Design review: a three-helix minibinder against an alphaproteobacterial carrier domain

The target is a carrier domain-containing protein from Alphaproteobacteria, and the sequence may be one domain of it.

Target sequence: MLPVEPVENNNNMIDTIRRLLAQNGKLHAPIEKISNSADLYDAGLTPFAAIRVMLALEEAFDVEFPPEMLRRQSFSSIDAISACLAQATPIAKLRRAA

Starting binder, the first reference: SYFLRMLIYMIKGGKDFKEDIKKEKLSEKERKEVKELFDKFEKKVNEALKLYEKGELSKEEMKKYEKELFDSQDKLDKFLQ

Backbone model:
């Protein structure tokens, strides 16, 4: 069951993003040493690792990223990922339309 | 579905890989190896997409494609610094 206010989940969102990056991003440094604004590609993220992270994010947050968000810069930092997740479409809305 | 979205993302990742690999200083042998691996990867993605759109992939076949494609990506990523 989802929490009642989105603002209370901001730290949980960032923690989840960090965990998925650590698990899938193949980064050169521990995720704890990478700031929210740091360039993830400079930290070792490859294009293929980025798509693994994108898929993991969609699964974890039950969303689909719109095609315009499948740009390199959308996943260039934890802050960028957070912004993309805020605009992503919940899967529940997609299935209800059917 | 997850499988279709995975293939779409792999196409996008492949395009980005092609741009990033151009910037790498590769030996002639490494350049040939990367090209062979990437062409094989791309062919397999397109094959899987075609079969999926026709409804001709079993769940077992989808899992086999998934493993092989991610393994190919791991090999390709080793050529990027």
């Amino acid at each position: 069951m989802l929490p009642v206010e989105p603002v209370e989940n901001n730290n949980n969102m960032i923690d989840t993003i960090r965990r998925l990056l650590a698990q899938n991003g193949k980064l050169h440094a521990p995720i704890e040493k990478i700031s929210n604004s740091a360039d993830l590609y400079d930290a070792g993220l490859t294009p293929f690792a980025a798509i693994r992270v994108m898929l993991a994010l969609e699964e974890a947050f039950d969303v689909e990223f719109p095609p315009e968000m499948l740009r390199r810069q959308s996943f260039s930092s934890i802050d960028a990922i957070s912004a993309c997740l805020a605009q992503a479409t919940p899967i529940a809305k997609l299935r209800r339309a059917a | 579905s997850y499988f279709l979205r995975m293939l779409i993302y792999m196409i996008k990742g492949g395009k980005d890989f092609k741009e990033d690999i151009k910037k790498e200083k590769l030996s002639e042998k490494e350049r040939k190896e990367v090209k062979e691996l990437f062409d094989k990867f791309e062919k397999k993605v397109n094959e899987a997409l075609k079969l999926y759109e026709k409804g001709e992939l079993s769940k077992e076949e989808m899992k086999k494609y998934e493993k092989e494609l991610f393994d190919s990506q791991d090999k390709l990523d080793k050529f990027l610094q």

The structures here are computed, and the gains and losses in binding are a model's forecasts; none of it has been measured.

The first variant carries one mutation, F70→D, and the model sees essentially no change in binding, so the reference stays. Position 70 is on the binder's helix 3. In the reference, F70 lies against the target's R52 and its backbone hydrogen-bonds to that residue. D70 keeps the backbone bond and adds a salt bridge to R52, while the neighboring Q73 gains a hydrogen bond to the same arginine. An acid paired with an arginine probably makes up for the lost aromatic contact.

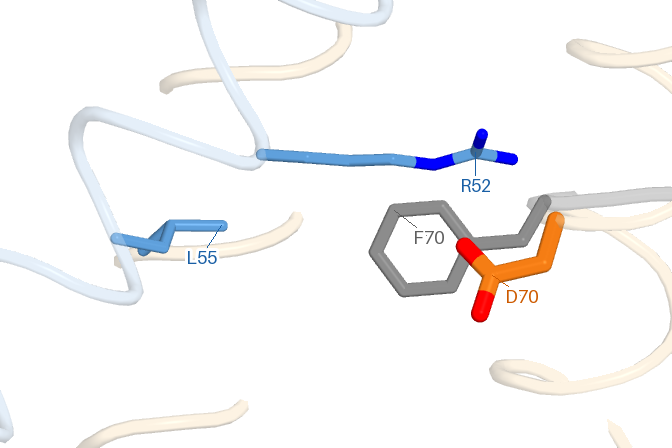
Close-up of F70→D on the binder, with the old side chain in gray, the new one in orange and the target's R52 and L55 in blue. Each close-up shows one of several predicted models, with close polar atoms joined by dashes; only those that persist from model to model count as bonds in the text.

The next variant combines R5→Y, D16→Y and D74→W, and it is much less likely to bind, by the model. The reference is unchanged. On helix 1, R5 forms salt bridges with the target's E58 and E64; Y5 keeps only a hydrogen bond and contact with E64. Y16 still touches P47 and now reaches R72. On helix 3, D74 is salt-bridged to K26 and R52, whereas W74 merely rests against them. The lost charge pairs are a likely cause, but the three mutations can't be separated here.

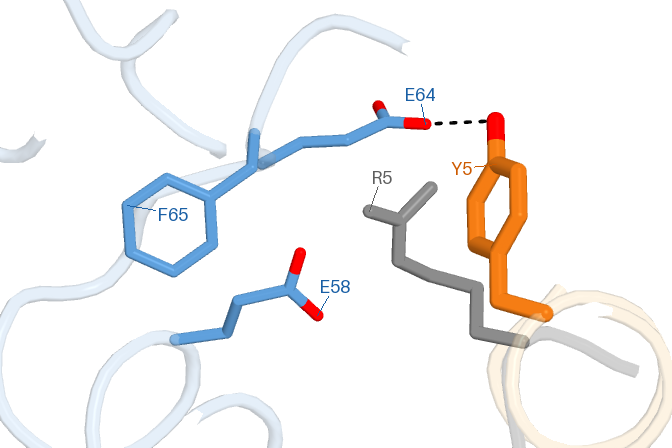
Close-up of R5→Y, with the target's E58, E64 and F65.

R5→Q, Y9→F and Q73→N come together in the following variant, which is predicted to strengthen binding; it becomes the new reference. All three positions face the target. Q5 gives up the salt bridges but hydrogen-bonds to E58 and still holds the backbone of F65. Y9 had a hydrogen bond to E58 along with its nonpolar contacts; F9 loses that bond and now touches A50, I51, M54, L70, R71 and F75. N73 stays against F48, as Q73 did. A purely nonpolar ring plausibly suits the mostly oily surroundings of position 9, though the gain belongs to the set.

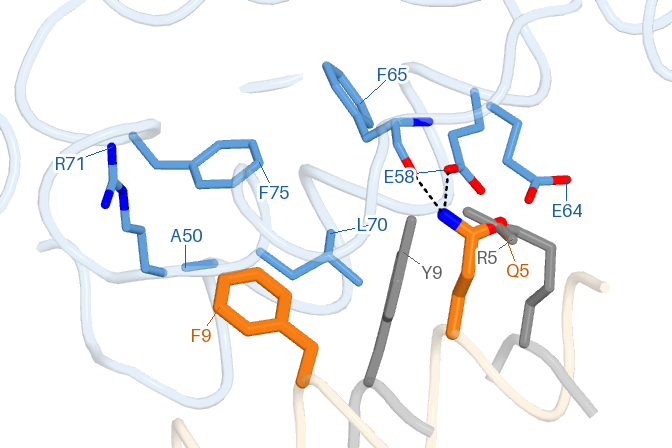
Close-up of Y9→F and R5→Q, with the target's A50, E58, E64, F65, L70, R71 and F75.

Against this new reference, a variant with Q5→R, G13→L and G14→V is tried, and its predicted effect is negative. The reference stands. R5 regains the salt bridges to E58 and E64. On the same helix, both glycines had only slight contact with the target; L13 now reaches I51, M54, L70 and R71, and V14 meets F48. The binder also shifts in its modelled pose, and I8 loses its contact with L70. More contacts don't bring a better result, perhaps because the added bulk pushes the helix out of place.

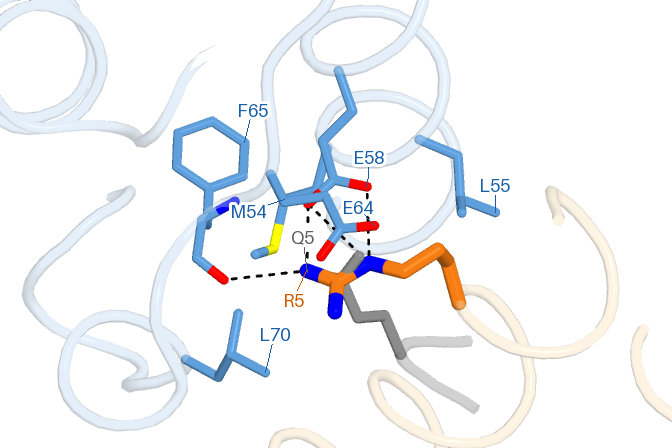
Close-up of Q5→R, with the target's M54, L55, E58, E64, F65 and L70.

F70→I is tested alone, and the modelled interaction gets much weaker, leaving the reference in place. F70 now touches I51 and L55 as well as R52. With I70, the model can no longer place the binder with confidence, so there are no new contacts to read. Isoleucine is oily, but it has neither the aromatic ring of phenylalanine nor the charge of aspartate to offer R52, which may be why it fares worse than either.

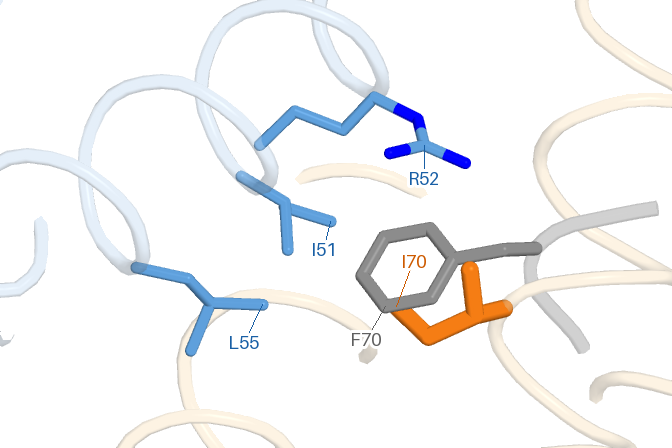
Close-up of F70→I, with the target's I51, R52 and L55.

Q5→R returns in a variant with D16→Y and N73→M, which is less likely to bind than the reference, by the model, and isn't carried forward. R5 again forms its salt bridges with E58 and E64. Y16 keeps P47 and adds R72, and M73 adds I51 to its contact with F48. Elsewhere, F9 loses A50 and R71 while gaining L55 and E58, and I8 leaves L70. The mutated positions all keep or gain contacts, so the contacts alone don't explain the drop.

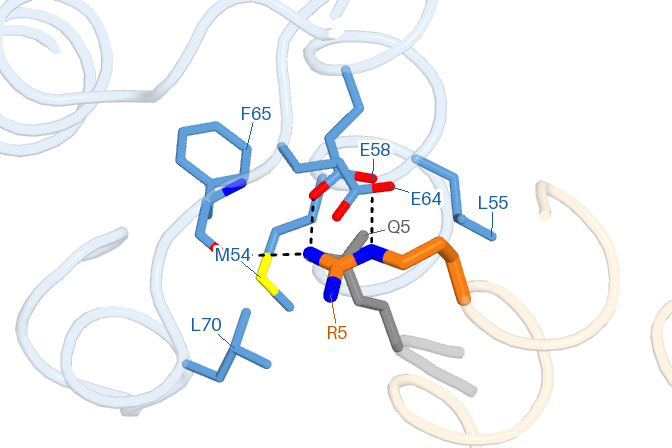
Close-up of Q5→R in this second combination, with the target's M54, L55, E58, E64, F65 and L70.

For F41→L, a single mutation on helix 2, the predicted effect is close to nil, and the reference is kept. F41 touches only F48 of the target, and L41 does the same. Both side chains are large and nonpolar, which is probably all this spot asks for.

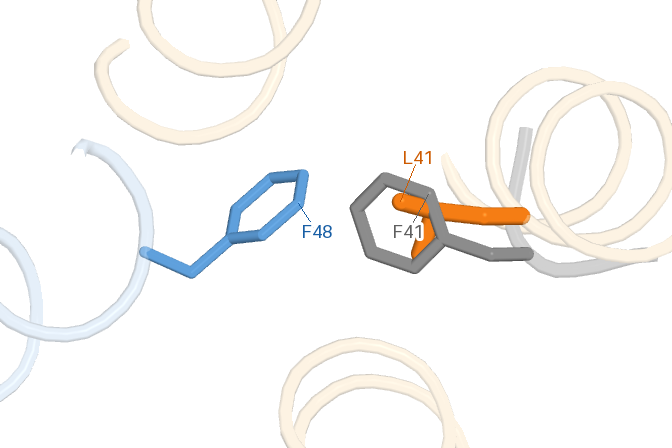
Close-up of F41→L, with the target's F48.

Three helix 1 mutations, K12→R, F17→Y and D20→N, are predicted together to weaken binding severely, so the reference remains. K12 hydrogen-bonds to the backbone of L70, while R12 bonds to the backbone of P67 instead. Y17 stays against F48, as F17 did. D20 forms a salt bridge with R72, and N20 is left with hardly any contact there. Asparagine has no charge to pair with the arginine, a probable part of the loss, although the other two mutations may contribute.

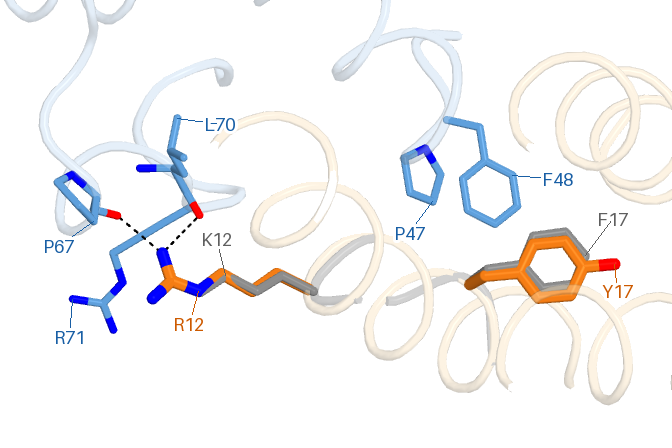
Close-up of K12→R and F17→Y, with the target's P47, F48, P67, L70 and R71.

D20→Y tests that position by itself, and the model again makes binding much less likely; the reference holds. Y20 is far from idle: it touches P47 and R72 and hydrogen-bonds to R72. What it lacks is the negative charge, which the model seems to value more than the added contact. K12 also loses its hydrogen bond to the backbone of L70, and F9 its contact with R71.

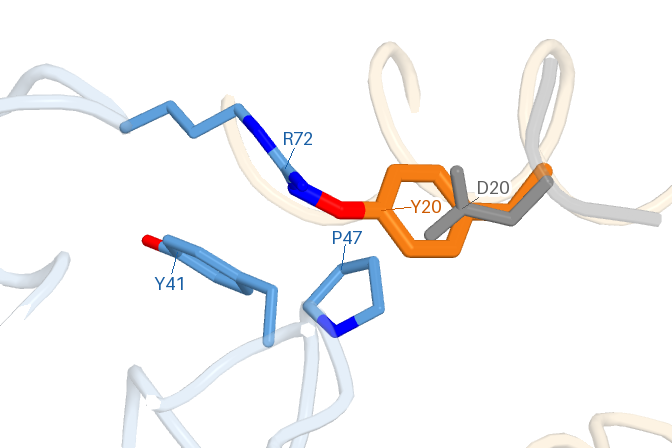
Close-up of D20→Y, with the target's Y41, P47 and R72.

Next comes G13→A, alone, and the modelled interaction gets stronger, making this variant the new reference. G13 sits on helix 1 with only slight contact with P47 and F48. A13 rests against both and also reaches I51. The added methyl group is small and nonpolar, so it likely fills a little space beside these residues without forcing the helix away.

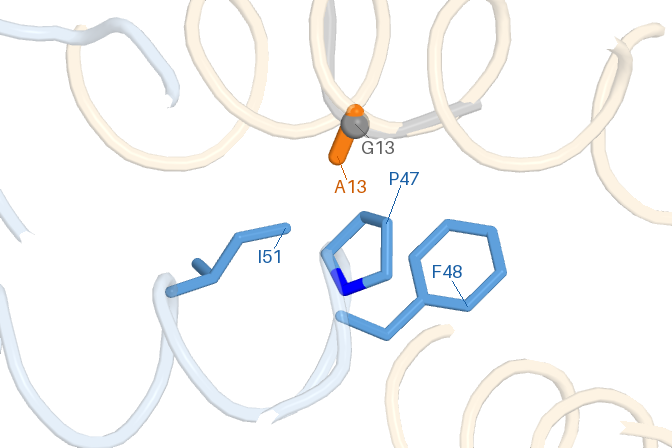
Close-up of G13→A, with the target's P47, F48 and I51.

On the updated reference, Q5→R, M10→R and F70→L together are predicted to weaken binding, and the reference stays. R5 recovers its salt bridges to E58 and E64 but loses its contact with L70. R10 still touches I51, as M10 did. L70 of the binder keeps R52 but drops I51 and L55. The reduced nonpolar contact at position 70 may matter, but the set doesn't show which mutation costs most.

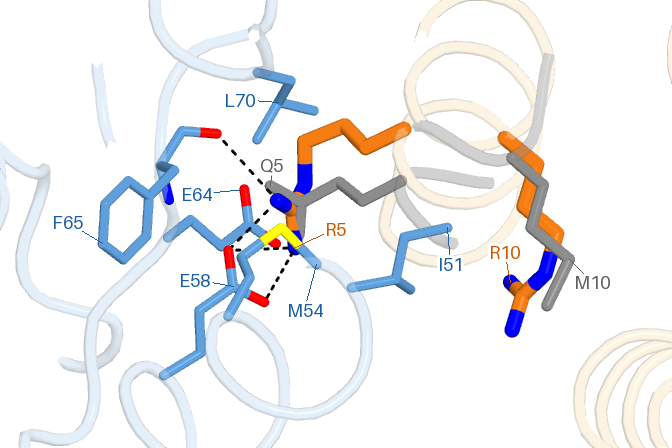
Close-up of Q5→R and M10→R, with the target's I51, M54, E58, E64, F65 and L70.

The variant with K12→Y, D16→E and F70→K is far less likely to bind, by the model, so nothing is carried forward. In the reference, K12 hydrogen-bonds to the backbones of P67 and L70, D16 lies against P47 and R72, and F70 meets I51, R52 and L55. The variant has no reliable modelled pose, so its contacts can't be compared. K70 would bring a positive charge toward R52, a plausible source of repulsion, but the other mutations could share the blame.

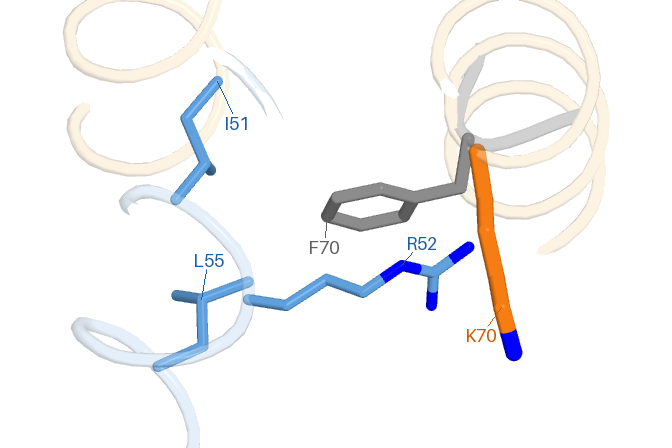
Close-up of F70→K, with the variant laid onto the earlier design's pose and the target's I51, R52 and L55.

A13→D, F17→H and D20→N, all on helix 1, give another steep predicted loss, and the reference is retained. A13 and F17 make nonpolar contacts, A13 with P47, F48 and I51 and F17 with F48, while D20 pairs with R72. Here too the model fails to settle on a pose. The mutations put a charge at an oily position and remove one where R72 wants it; either could hurt, and the variant can't say which dominates.

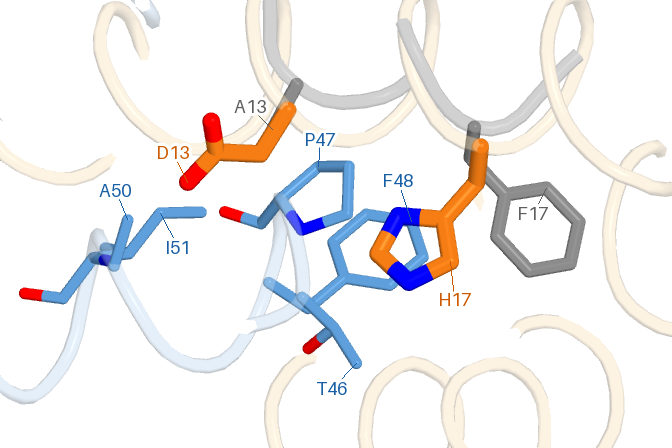
Close-up of A13→D and F17→H, with the variant laid onto the earlier design's pose and the target's T46, P47, F48, A50 and I51.

D74→K, a single mutation on helix 3, has a strongly negative predicted effect, and the reference is unchanged. D74 is salt-bridged to K26 and R52; K74 has only marginal contact with R52. Reversing the charge beside two basic residues should turn attraction into repulsion. The disturbance reaches helix 1, where Q5 loses E58 and E64 and Y2 moves from L55 to L70.

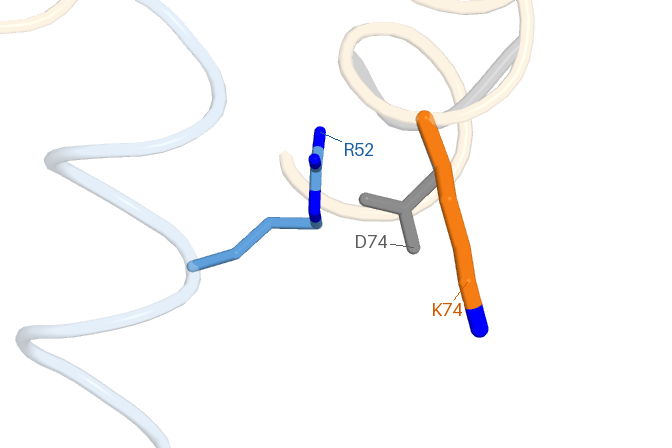
Close-up of D74→K, with the old binder laid onto the new pose and the target's R52.

With Y2→I, F9→W and D77→E, the modelled interaction becomes much weaker, and the reference stays as it is. I2 has only faint contact with L55 and E58, where Y2 sat firmly against L55. W9 keeps most of F9's neighbors but loses A50. On helix 3, E77 retains D77's salt bridge to K26 and its hydrogen bond to T46, and adds one to the backbone of A49. The larger ring at 9 may fit less well, but the contacts don't single out a cause.

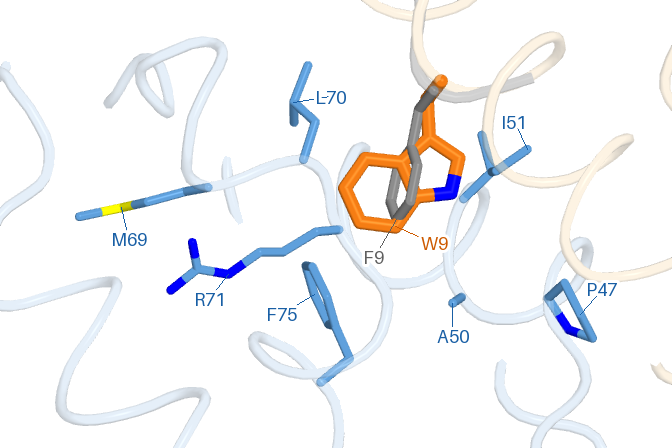
Close-up of F9→W, with the target's P47, A50, I51, M69, L70, R71 and F75.

A13→I, F41→L and D77→T together are predicted to weaken binding greatly, so the reference survives. I13 touches the same P47, F48 and I51 as A13, and L41 still meets F48. T77 keeps only T46, losing the salt bridge to K26 and the contact with F48. Since F41→L alone made little difference in the earlier reference, suspicion falls on the other two: a bulkier side chain at 13, a lost charge at 77, or both.

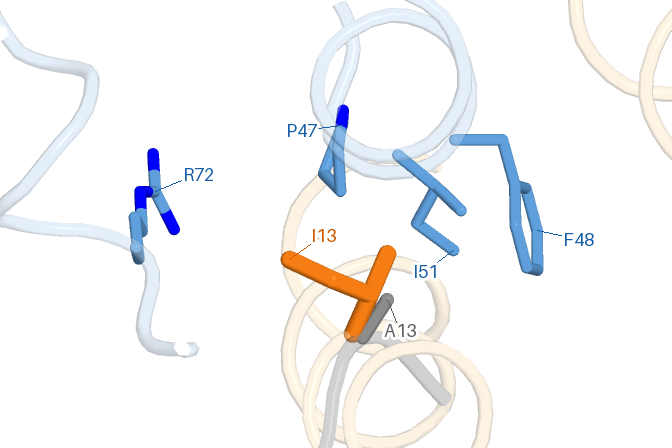
Close-up of A13→I, with the target's P47, F48, I51 and R72.

M10→R is now tried alone, and it makes the binder much less likely to bind, by the model; the reference doesn't change. R10 still lies against I51, just as M10 does on helix 1. But Q5 loses all its listed contacts with E58, E64 and F65. A charged side chain is a poor match for an oily isoleucine, which probably accounts for some of the loss.

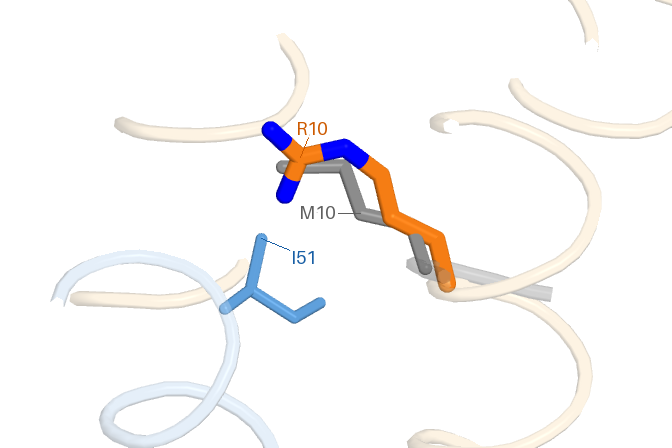
Close-up of M10→R, with the target's I51.

With M6→F, also on helix 1, the predicted effect is negative, and the reference is kept. M6 has only light contact with I51 and L55, and F6 sits more fully against both. In exchange, Q5 loses its hydrogen bonds to E58 and the backbone of F65, and I8 loses L70. The larger, stiffer ring may gain its own contacts at its neighbors' expense.

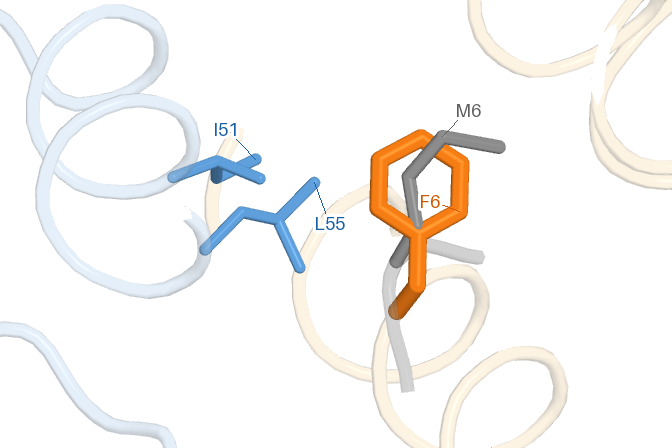
Close-up of M6→F, with the target's I51 and L55.

The best design overall is therefore the reference with R5→Q, Y9→F, Q73→N and G13→A, which the model rates as far more likely to bind than the starting binder.

Final binder: SYFLQMLIFMIKAGKDFKEDIKKEKLSEKERKEVKELFDKFEKKVNEALKLYEKGELSKEEMKKYEKELFDSNDKLDKFLQ

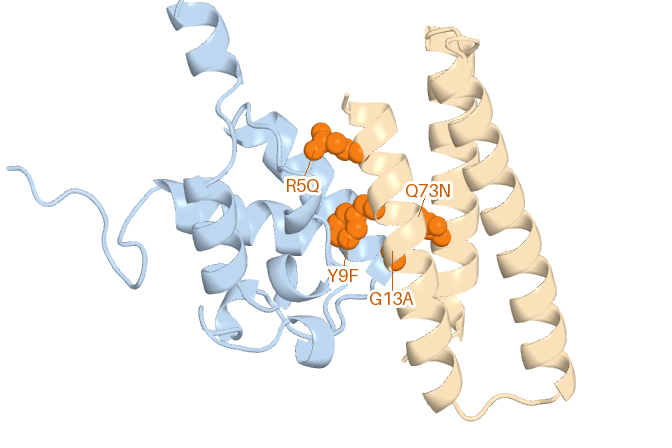
The whole final complex, with the target in pale blue, the binder in pale orange and the side chains that differ from the start as orange spheres.

What the predictions favor is a binder that presents a mostly nonpolar helix 1 to this target, with acids placed at its basic residues. The clearest evidence concerns charge. D20 facing R72 and D74 facing K26 and R52 should stay acidic: single mutations at each are costly, even when a tyrosine at 20 gains contacts. D77, near K26 and T46, probably belongs with them, though it changed only in sets.

Along helix 1, position 10 wants an uncharged, nonpolar side chain against I51. Position 13 wants a small one: alanine improves on glycine, while the variants with leucine, isoleucine or aspartate there all do worse, each alongside other mutations. Position 6 does better with methionine than phenylalanine. Phenylalanine at 9 and glutamine at 5 arrived together in a favorable set; tryptophan at 9, and arginine at 5 despite its salt bridges, appear only in weaker sets, so those preferences are tentative.

On helix 3, position 70 favors phenylalanine; aspartate matched it in the starting design, but isoleucine is a poor substitute. Position 41 on helix 2 accepts phenylalanine or leucine against F48. The main things to avoid are positive charge near K26 and R52, loss of the acid facing R72, and bulk that gains contacts locally while disturbing the rest of helix 1.